Engineer: The site on PHD finger protein ALFIN-LIKE mixes charged side chains, aromatic rings and loops with polar backbone. How can a nanobody cover the greasy parts while satisfying the polar ones?

The target is: MDGGAPYNPRTVEEVFRDFKGRRAGLIKALTTDVEEFYQQCDPEKENLCLYGFPSEQWEVNLPAEEVPPELPEPALGINFARDGMQEKDWLSLVAVHSDVWLLSVAFYFGARFGFDKTDSEGLGMIFNSLSLI

The starting nanobody is: QVQLAESGGGLVQPGGSLRLSCSASGGNFDYMRMGWYRQAPGKQRELVASISSSRSGSTNYADSVKGRFTISRDNVEKRVYLEMNNLKPEDTAVYYCNAQSILGDYWGQGTQVTVSS

This is the structural model for those sequences.
């Protein structure tokens, strides 16, 4: 635990740990916390996104304004789609978009810290060995 | 870069109250999920309470502290608080402030809370 130090995953293992935490948070939103998640995705509100955090927590919020341009938005506008389909289908849609976002975050960290080809291949192999949401 | 500083820890008798404060500097506080974690000797660090960056301020509490602890935030002063009431010896731990942005995770140095008669 590094008080005051910036959060910078620098190794494949650190990126993998970050990925697993965010994924666990997103899974909670879509499973154990699904009723709360559903209620927060109010179709009458602005464009909302689902975010996952390394702490295994999730948050529904407006699109973050201070993100790097190379990072795509997570499942954006999910609240507008909520009541236009069956809940199970909606949750599957959110899961597919969240998987794309999770991978984008992991590769953002790899690219930012100059992972070599070996590190990048290791990262890909680790993600291929894990079930996406 | 975000820096976090905790204060308000101390020694208190069972049934007593404390208010922890965490000041944040650097970064964009308005977009950070804030939280308090604690770690007792020989135990893993655990979430105590967290509060979202959204205007609704959604909160999450560990079951062991629900009804006794309250997290709140002041976005103007860039502070997060933990009001701890009806303290028990089991609440004895080092309490850590945490800030999470989309791509960042920041921790304070911790403040000791000791509940003992």
């Amino acid at each position: 635990m590094d008080g005051g130090a910036p959060y910078n995953p620098r190794t494949v293992e650190e990126v993998f740990r970050d990925f697993k935490g965010r994924r666990a948070g997103l899974i909670k939103a879509l499973t154990t916390d699904v009723e709360e998640f559903y209620q927060q995705c109010d179709p009458e509100k602005e464009n909302l996104c689902l975010y996952g955090f390394p702490s295994e927590q999730w948050e529904v919020n407006l699109p973050a304004e201070e993100v790097p341009p190379e990072l795509p938005e997570p499942a954006l506008g999910i609240n507008f789609a909520r009541d236009g389909m069956q809940e199970k289908d909606w949750l599957s849609l959110v899961a597919v978009h969240s998987d794309v976002w999770l991978l984008s975050v992991a590769f953002y960290f790899g690219a930012r810290f100059g992972f070599d080809k070996t590190d990048s291949e290791g990262l890909g192999m680790i993600f291929n060995s894990l079930s996406l949401i | 870069q975000v820096q976090l500083a905790e204060s308000g820890g101390g020694l208190v008798q069972p049934g007593g109250s404390l208010r922890l404060s965490c000041s944040a500097s650097g970064g964009n506080f308005d977009y950070m999920r804030m939280g308090w974690y604690r770690q007792a000797p020989g135990k893993q660090r655990e979430l105590v309470a967290s509060i979202s960056s959204s205007r609704s301020g959604s909160t999450n509490y560990a079951d062991s502290v629900k009804g006794r602890f309250t997290i709140s935030r002041d976005n103007v002063e860039k502070r997060v608080y933990l009001e701890m009431n009806n303290l028990k010896p089991e609440d004895t731990a080092v309490y850590y402030c945490n800030a999470q942005s989309i791509l960042g995770d920041y921790w304070g140095q911790g403040t000791q809370v000791t509940v003992s008669s």

Analyst: Every structure and binding effect here is a model's prediction, with no experiment behind it. Numbering runs sequentially along each chain rather than by an antibody scheme. The starting nanobody, our initial working design, has no reliably predicted placement on the target.

Engineer: What do S52N in CDR2 and I102Y in CDR3 do?

Analyst: The pair is predicted to impair binding and is dropped. Both side chains grow, but the placement is uncertain before and after, so contacts cannot explain the result.

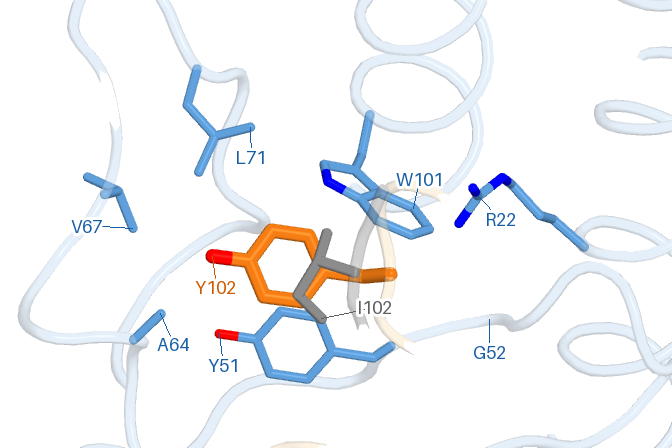
I102Y is shown near target Tyr51 and Trp101, with the old side chain gray, the new one orange and target residues blue. Each close-up shows one of several predicted models, with close polar atoms joined by dashes; the discussion ignores those that don't recur across predictions.

Engineer: And S101K with L103V, both in CDR3?

Analyst: Computed binding goes up, and both enter the working design. The nanobody now has a defined placement, with Lys101 forming a salt bridge to target Glu66 and Val103 resting against target Phe109. Charge pairing and hydrophobic packing plausibly anchor the loop together.

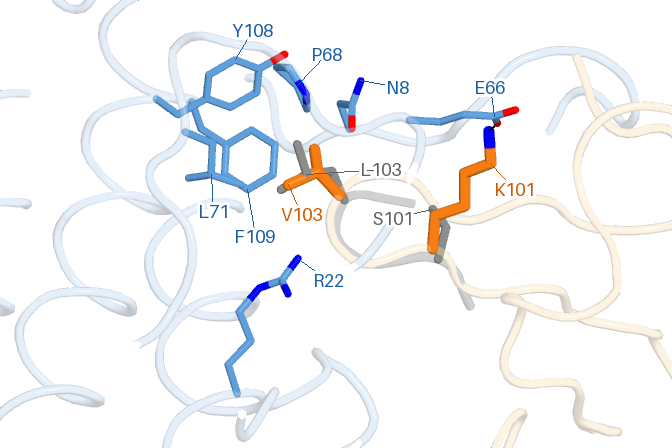
S101K and L103V are shown with target Glu66, Pro68 and Phe109.

Engineer: What about S53Y in CDR2 with Q100M in CDR3?

Analyst: They are predicted to destabilize the complex, so neither stays. Binder Ser53 was hydrogen bonding to target Glu59 and Asn61, while binder Gln100 touched target Phe53 and bonded to Ser55. The placement becomes uncertain, perhaps because tyrosine is too bulky or methionine cannot replace the amide's bond.

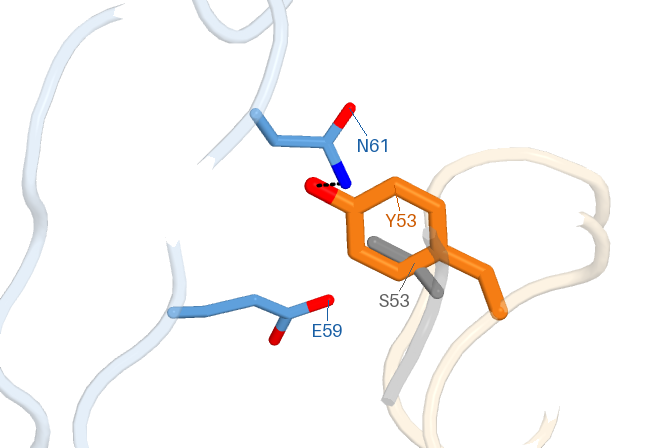
S53Y is shown beside target Glu59 and Asn61.

Engineer: Suppose the edits are S53N and K101N?

Analyst: Computed binding goes down sharply, and both are discarded. No dependable placement remains. Asparagine is too short and neutral to reproduce Lys101's salt bridge with target Glu66, and it may also disturb Ser53's bonds. Either edit could be responsible.

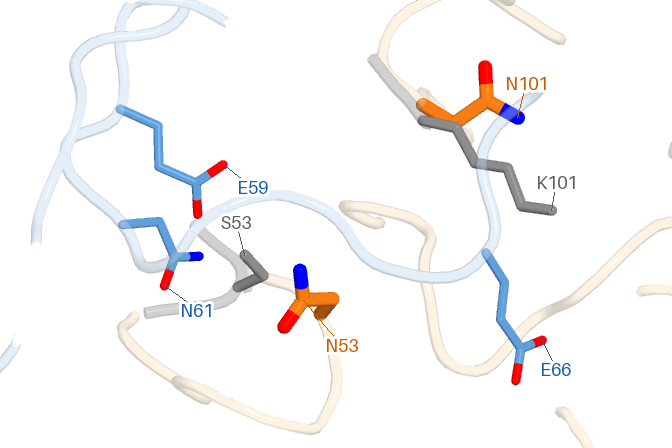
S53N and K101N are shown with target Glu59, Asn61 and Glu66.

Engineer: How do Y31H and R33Y in CDR1 fare alongside Q100F?

Analyst: The trio is computed to be strongly unfavorable and is set aside. It replaces three hydrogen-bonding residues: Tyr31 met target Glu65, Arg33 met Gln57 and paired with Glu59, and Gln100 met Ser55. With the placement no longer trustworthy, no single edit can be blamed.

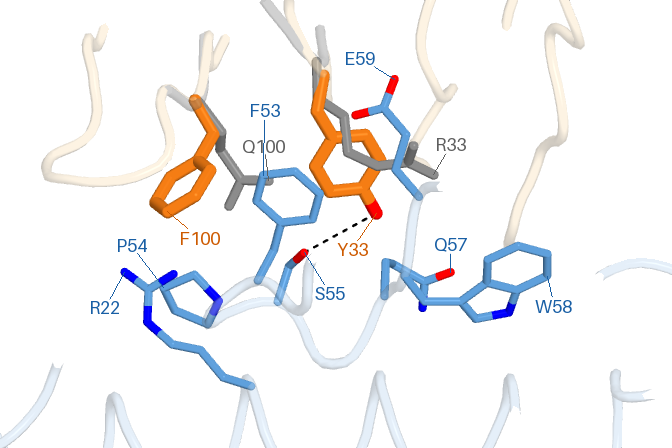
R33Y and Q100F are shown around target Phe53, Ser55, Gln57 and Glu59.

Engineer: What does R33I do alone?

Analyst: It is predicted to improve binding and joins the working design. Arginine's salt bridge and hydrogen bond give way to isoleucine lying against target Phe53, Gln57 and Glu59. The gain survives several lost contacts elsewhere, suggesting that compact nonpolar packing suits this spot better than a flexible charge that is costly to strip of water.

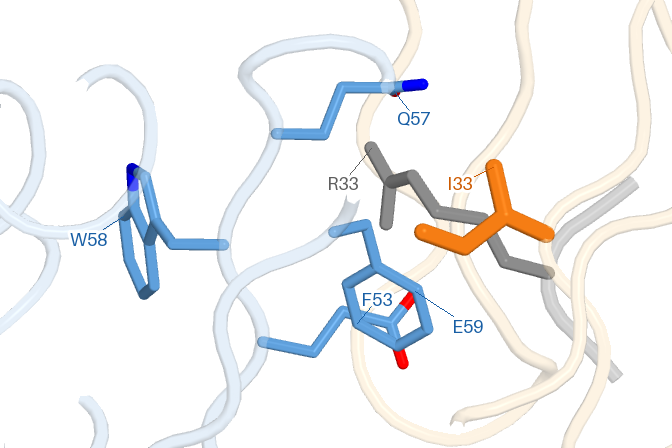
R33I is shown against target Phe53, Gln57 and Glu59.

Engineer: And R55Y in CDR2?

Analyst: Computed binding is essentially unchanged, so Arg55 stays. Arginine bonds to target Asn61 and touches Leu62, whereas tyrosine leans on target Lys45 and Leu48. The two arrangements seem about equal in value.

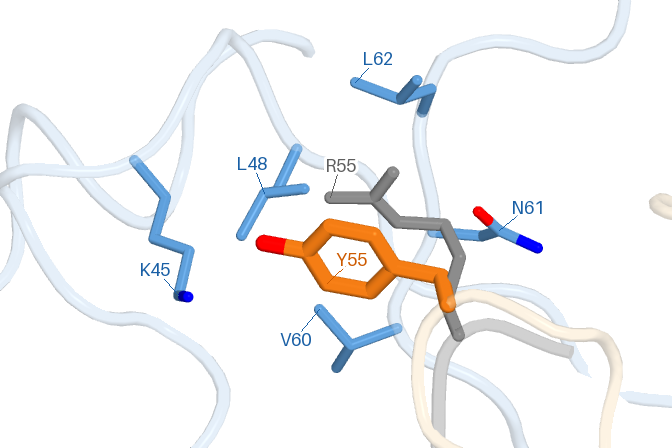
R55Y is shown among target Lys45, Leu48, Asn61 and Leu62.

Engineer: What happens with Y31F in CDR1?

Analyst: The edit is predicted to be neutral, and Tyr31 remains. The ring's contact shifts from target Ala64 to Asn61. The hydroxyl apparently contributes little at this stage.

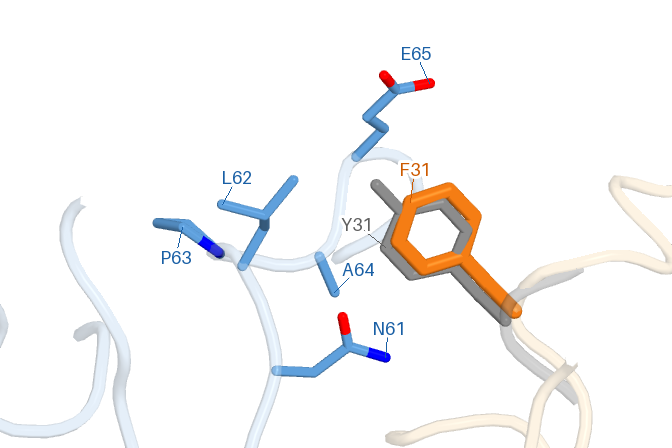
Y31F is shown beside target Asn61 and Ala64.

Engineer: How about S50Q in CDR2?

Analyst: It is predicted to diminish binding and is left out. Serine's hydrogen bond to target Gln57 is exchanged for one to target Ser55, and binder Ser52 loses its contact with Glu59. The longer side chain may fit poorly this close to the target's strand.

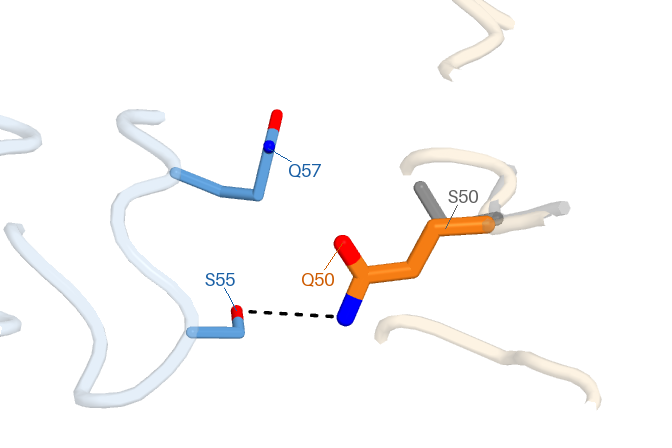
S50Q is shown with target Ser55 and Gln57.

Engineer: What does Q100E do in CDR3?

Analyst: This edit is predicted to stabilize the complex and is carried forward. Glutamine made a hydrogen bond to target Ser55. Glutamate engages both that residue's side chain and its backbone, and fits against target Phe53 and Pro54. A carboxylate is a strong acceptor, which probably suits a serine offering both hydroxyl and backbone donors.

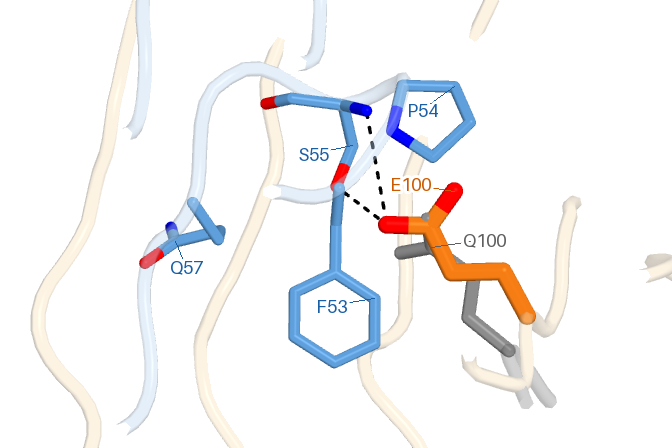
Q100E is shown with target Phe53, Pro54 and Ser55.

Engineer: What about S52G with S58K, both in CDR2?

Analyst: Together they are predicted to boost binding, and the working design takes both. Binder Ser58 made a backbone bond to target Gln57, while Lys58 reaches target Asp33 and Glu36 with salt bridges. Position 52 only grazes the target either way, and binder Tyr31 and Arg55 gain contacts. The charge pairing is an appealing explanation, but glycine's share is unknown.

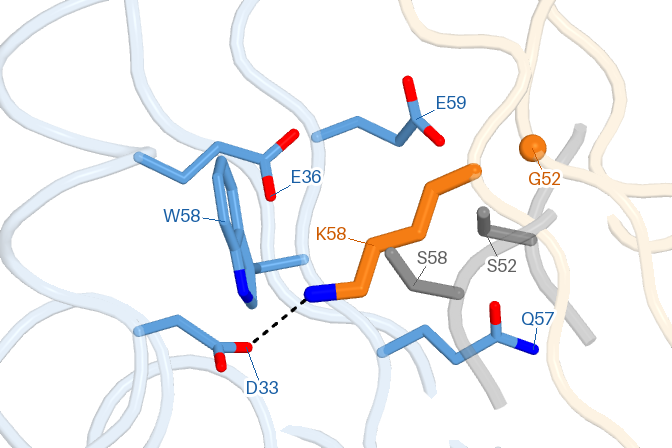
S58K and S52G are shown with target Asp33, Glu36, Gln57 and Glu59.

Engineer: And K101L with G104Q in CDR3?

Analyst: Computed binding goes down, so both are rejected. Leucine gives up the salt bridge to target Glu66 and finds no lasting partner. Gly104's backbone bond to target Asn8 fades to a faint contact with glutamine. Binder Ile102 also loses its contact with target Trp101, suggesting that the disturbance spreads along the loop.

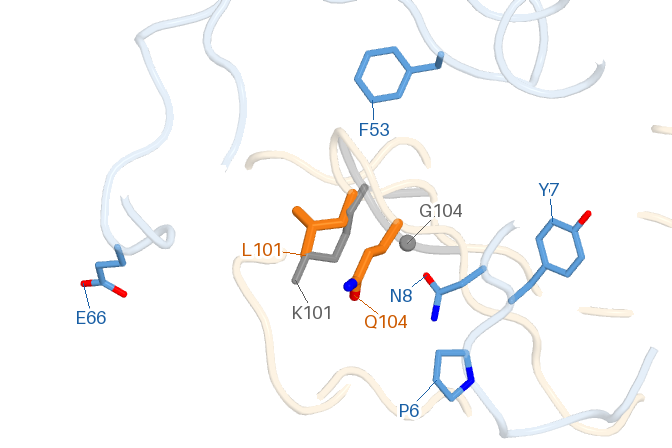
G104Q and K101L are shown with target Asn8 and Glu66.

Engineer: What comes of N28D, Y31L and I33R in CDR1?

Analyst: The combination is computed to be unfavorable and is not kept. Asp28 loses asparagine's backbone bond to target Glu66, possibly through repulsion between the acids. Leu31 merely brushes target Asn61, where tyrosine engaged Asn61, Pro63 and Ala64. Arg33 keeps the packing and restores the salt bridge to Glu59, yet that does not rescue the set.

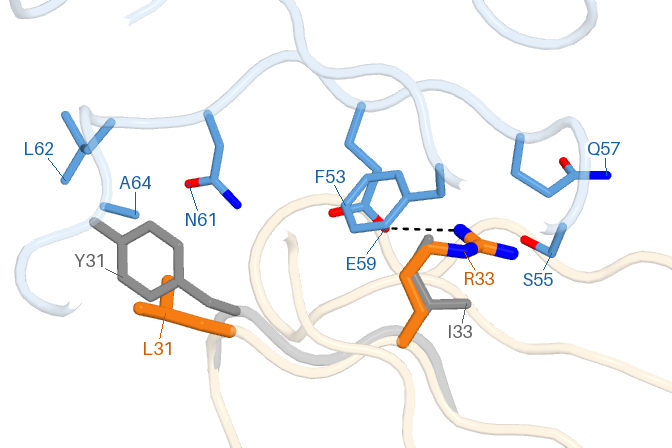
I33R and Y31L are shown with target Phe53, Glu59, Asn61 and Ala64.

Engineer: How does D105M in CDR3 fare?

Analyst: Predicted binding holds about level, and Asp105 stays. Both residues bond to target Tyr7 backbone to backbone, which needs no particular side chain. Methionine picks up target Pro54 while binder Glu100 loses it, perhaps an even trade.

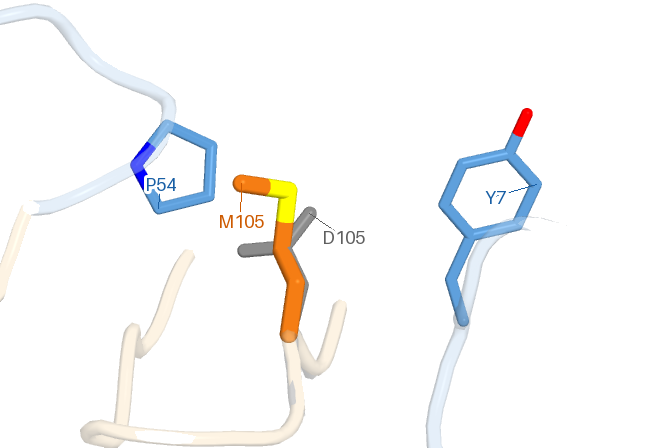
D105M is shown with target Tyr7 and Pro54.

Engineer: What about G52I in CDR2 with G104T in CDR3?

Analyst: They are predicted to destabilize the complex severely, and both glycines stay. Ile52 makes only glancing contact, while Thr104 trades the backbone bond to target Asn8 for contact with Pro6. CDR1 also loses contacts with target Glu59, Pro63 and Glu66. Branched side chains may distort loops that glycine lets bend, though the two effects cannot be separated.

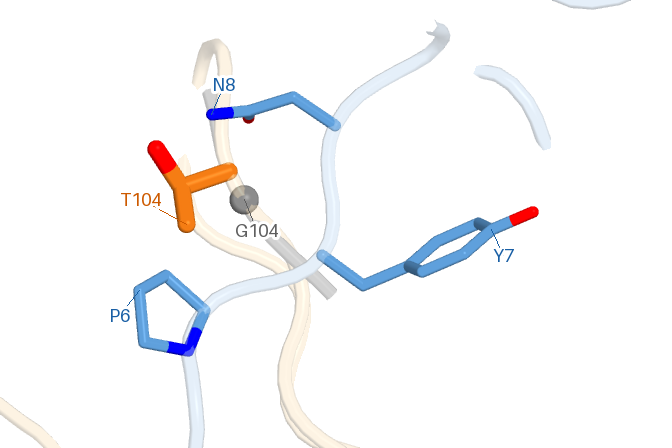
G104T is shown beside target Pro6, Tyr7 and Asn8.

Engineer: And N28S and I33V in CDR1, with D105S in CDR3?

Analyst: Computed binding goes up, and all three are adopted. Ser28 lets go of target Glu66, and Val33 keeps Phe53 and Gln57 but not Glu59. Ser105 retains the backbone pairing with target Tyr7 and adds a further bond to that backbone. Binder Tyr31 loses its contacts, while Leu47 and Ser50 gain some around target Ser55. The nanobody may settle closer on that side, but no edit can take the credit alone.

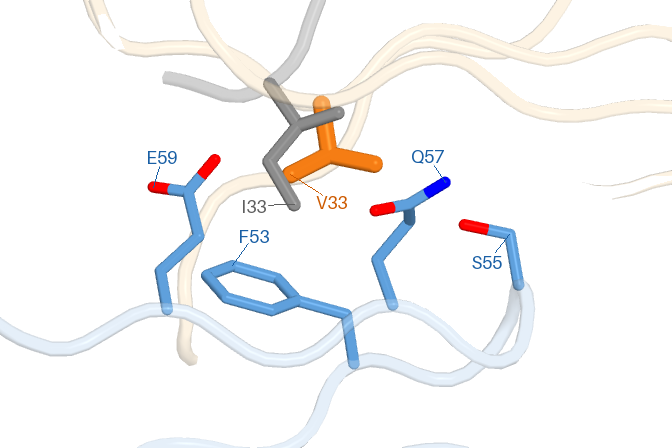
I33V is shown with target Phe53, Gln57 and Glu59.

Engineer: What does S53T do in CDR2?

Analyst: It makes no appreciable difference to computed binding, so Ser53 stays. Threonine preserves the backbone and side-chain bonds to target Glu59 and adds some packing there. The small hydroxyl they share seems to be what counts.

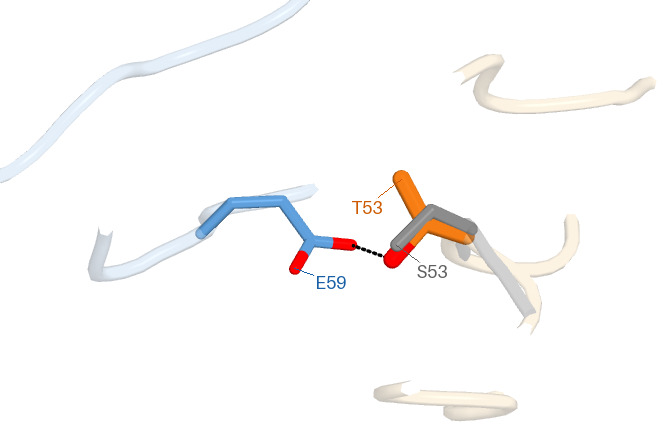
S53T is shown against target Glu59.

Engineer: Which design comes out best overall?

Analyst: The one carrying N28S, I33V in place of the earlier R33I, S52G, S58K, Q100E, S101K, L103V and D105S. Its predicted binding is far better than the start's, and its interface is modelled with confidence.

Its sequence is: QVQLAESGGGLVQPGGSLRLSCSASGGSFDYMVMGWYRQAPGKQRELVASIGSSRSGKTNYADSVKGRFTISRDNVEKRVYLEMNNLKPEDTAVYYCNAEKIVGSYWGQGTQVTVSS

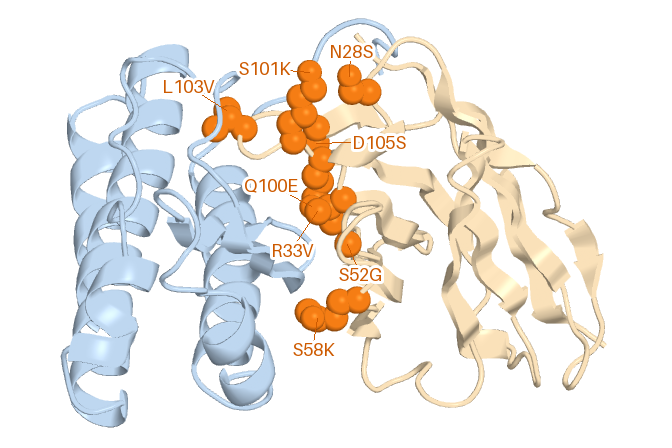
The whole final complex is shown with the target pale blue, the binder pale orange and side chains that differ from the start as orange spheres.

Engineer: So what does this target want from a binder?

Analyst: The predictions favor a hydrophobic core ringed by well-matched polar contacts. Binder Ile102 lies against target Tyr51, Phe53, Val67 and Trp101, and Val103 covers Pro68 and Phe109. Position 33 suits a compact aliphatic residue over target Phe53 and Gln57.

Around that core, they favor glutamate at 100 for target Ser55, and lysines at 58 and 101 for target Glu36 and Glu66. Small hydroxyl residues at 50 and 53 serve target Gln57 and Glu59, while the backbones of Gly104 and Ser105 hold target Asn8 and Tyr7. Positions 31, 55 and 105 each tolerate a substitution.

The clearest things to avoid are glutamine at 50 and arginine at 33, despite its salt bridge. The predictions also disfavor enlarging positions 52 and 104, going beyond threonine's size at 53, removing the charge at 101 and making 100 nonpolar, though those warnings rest on combined edits.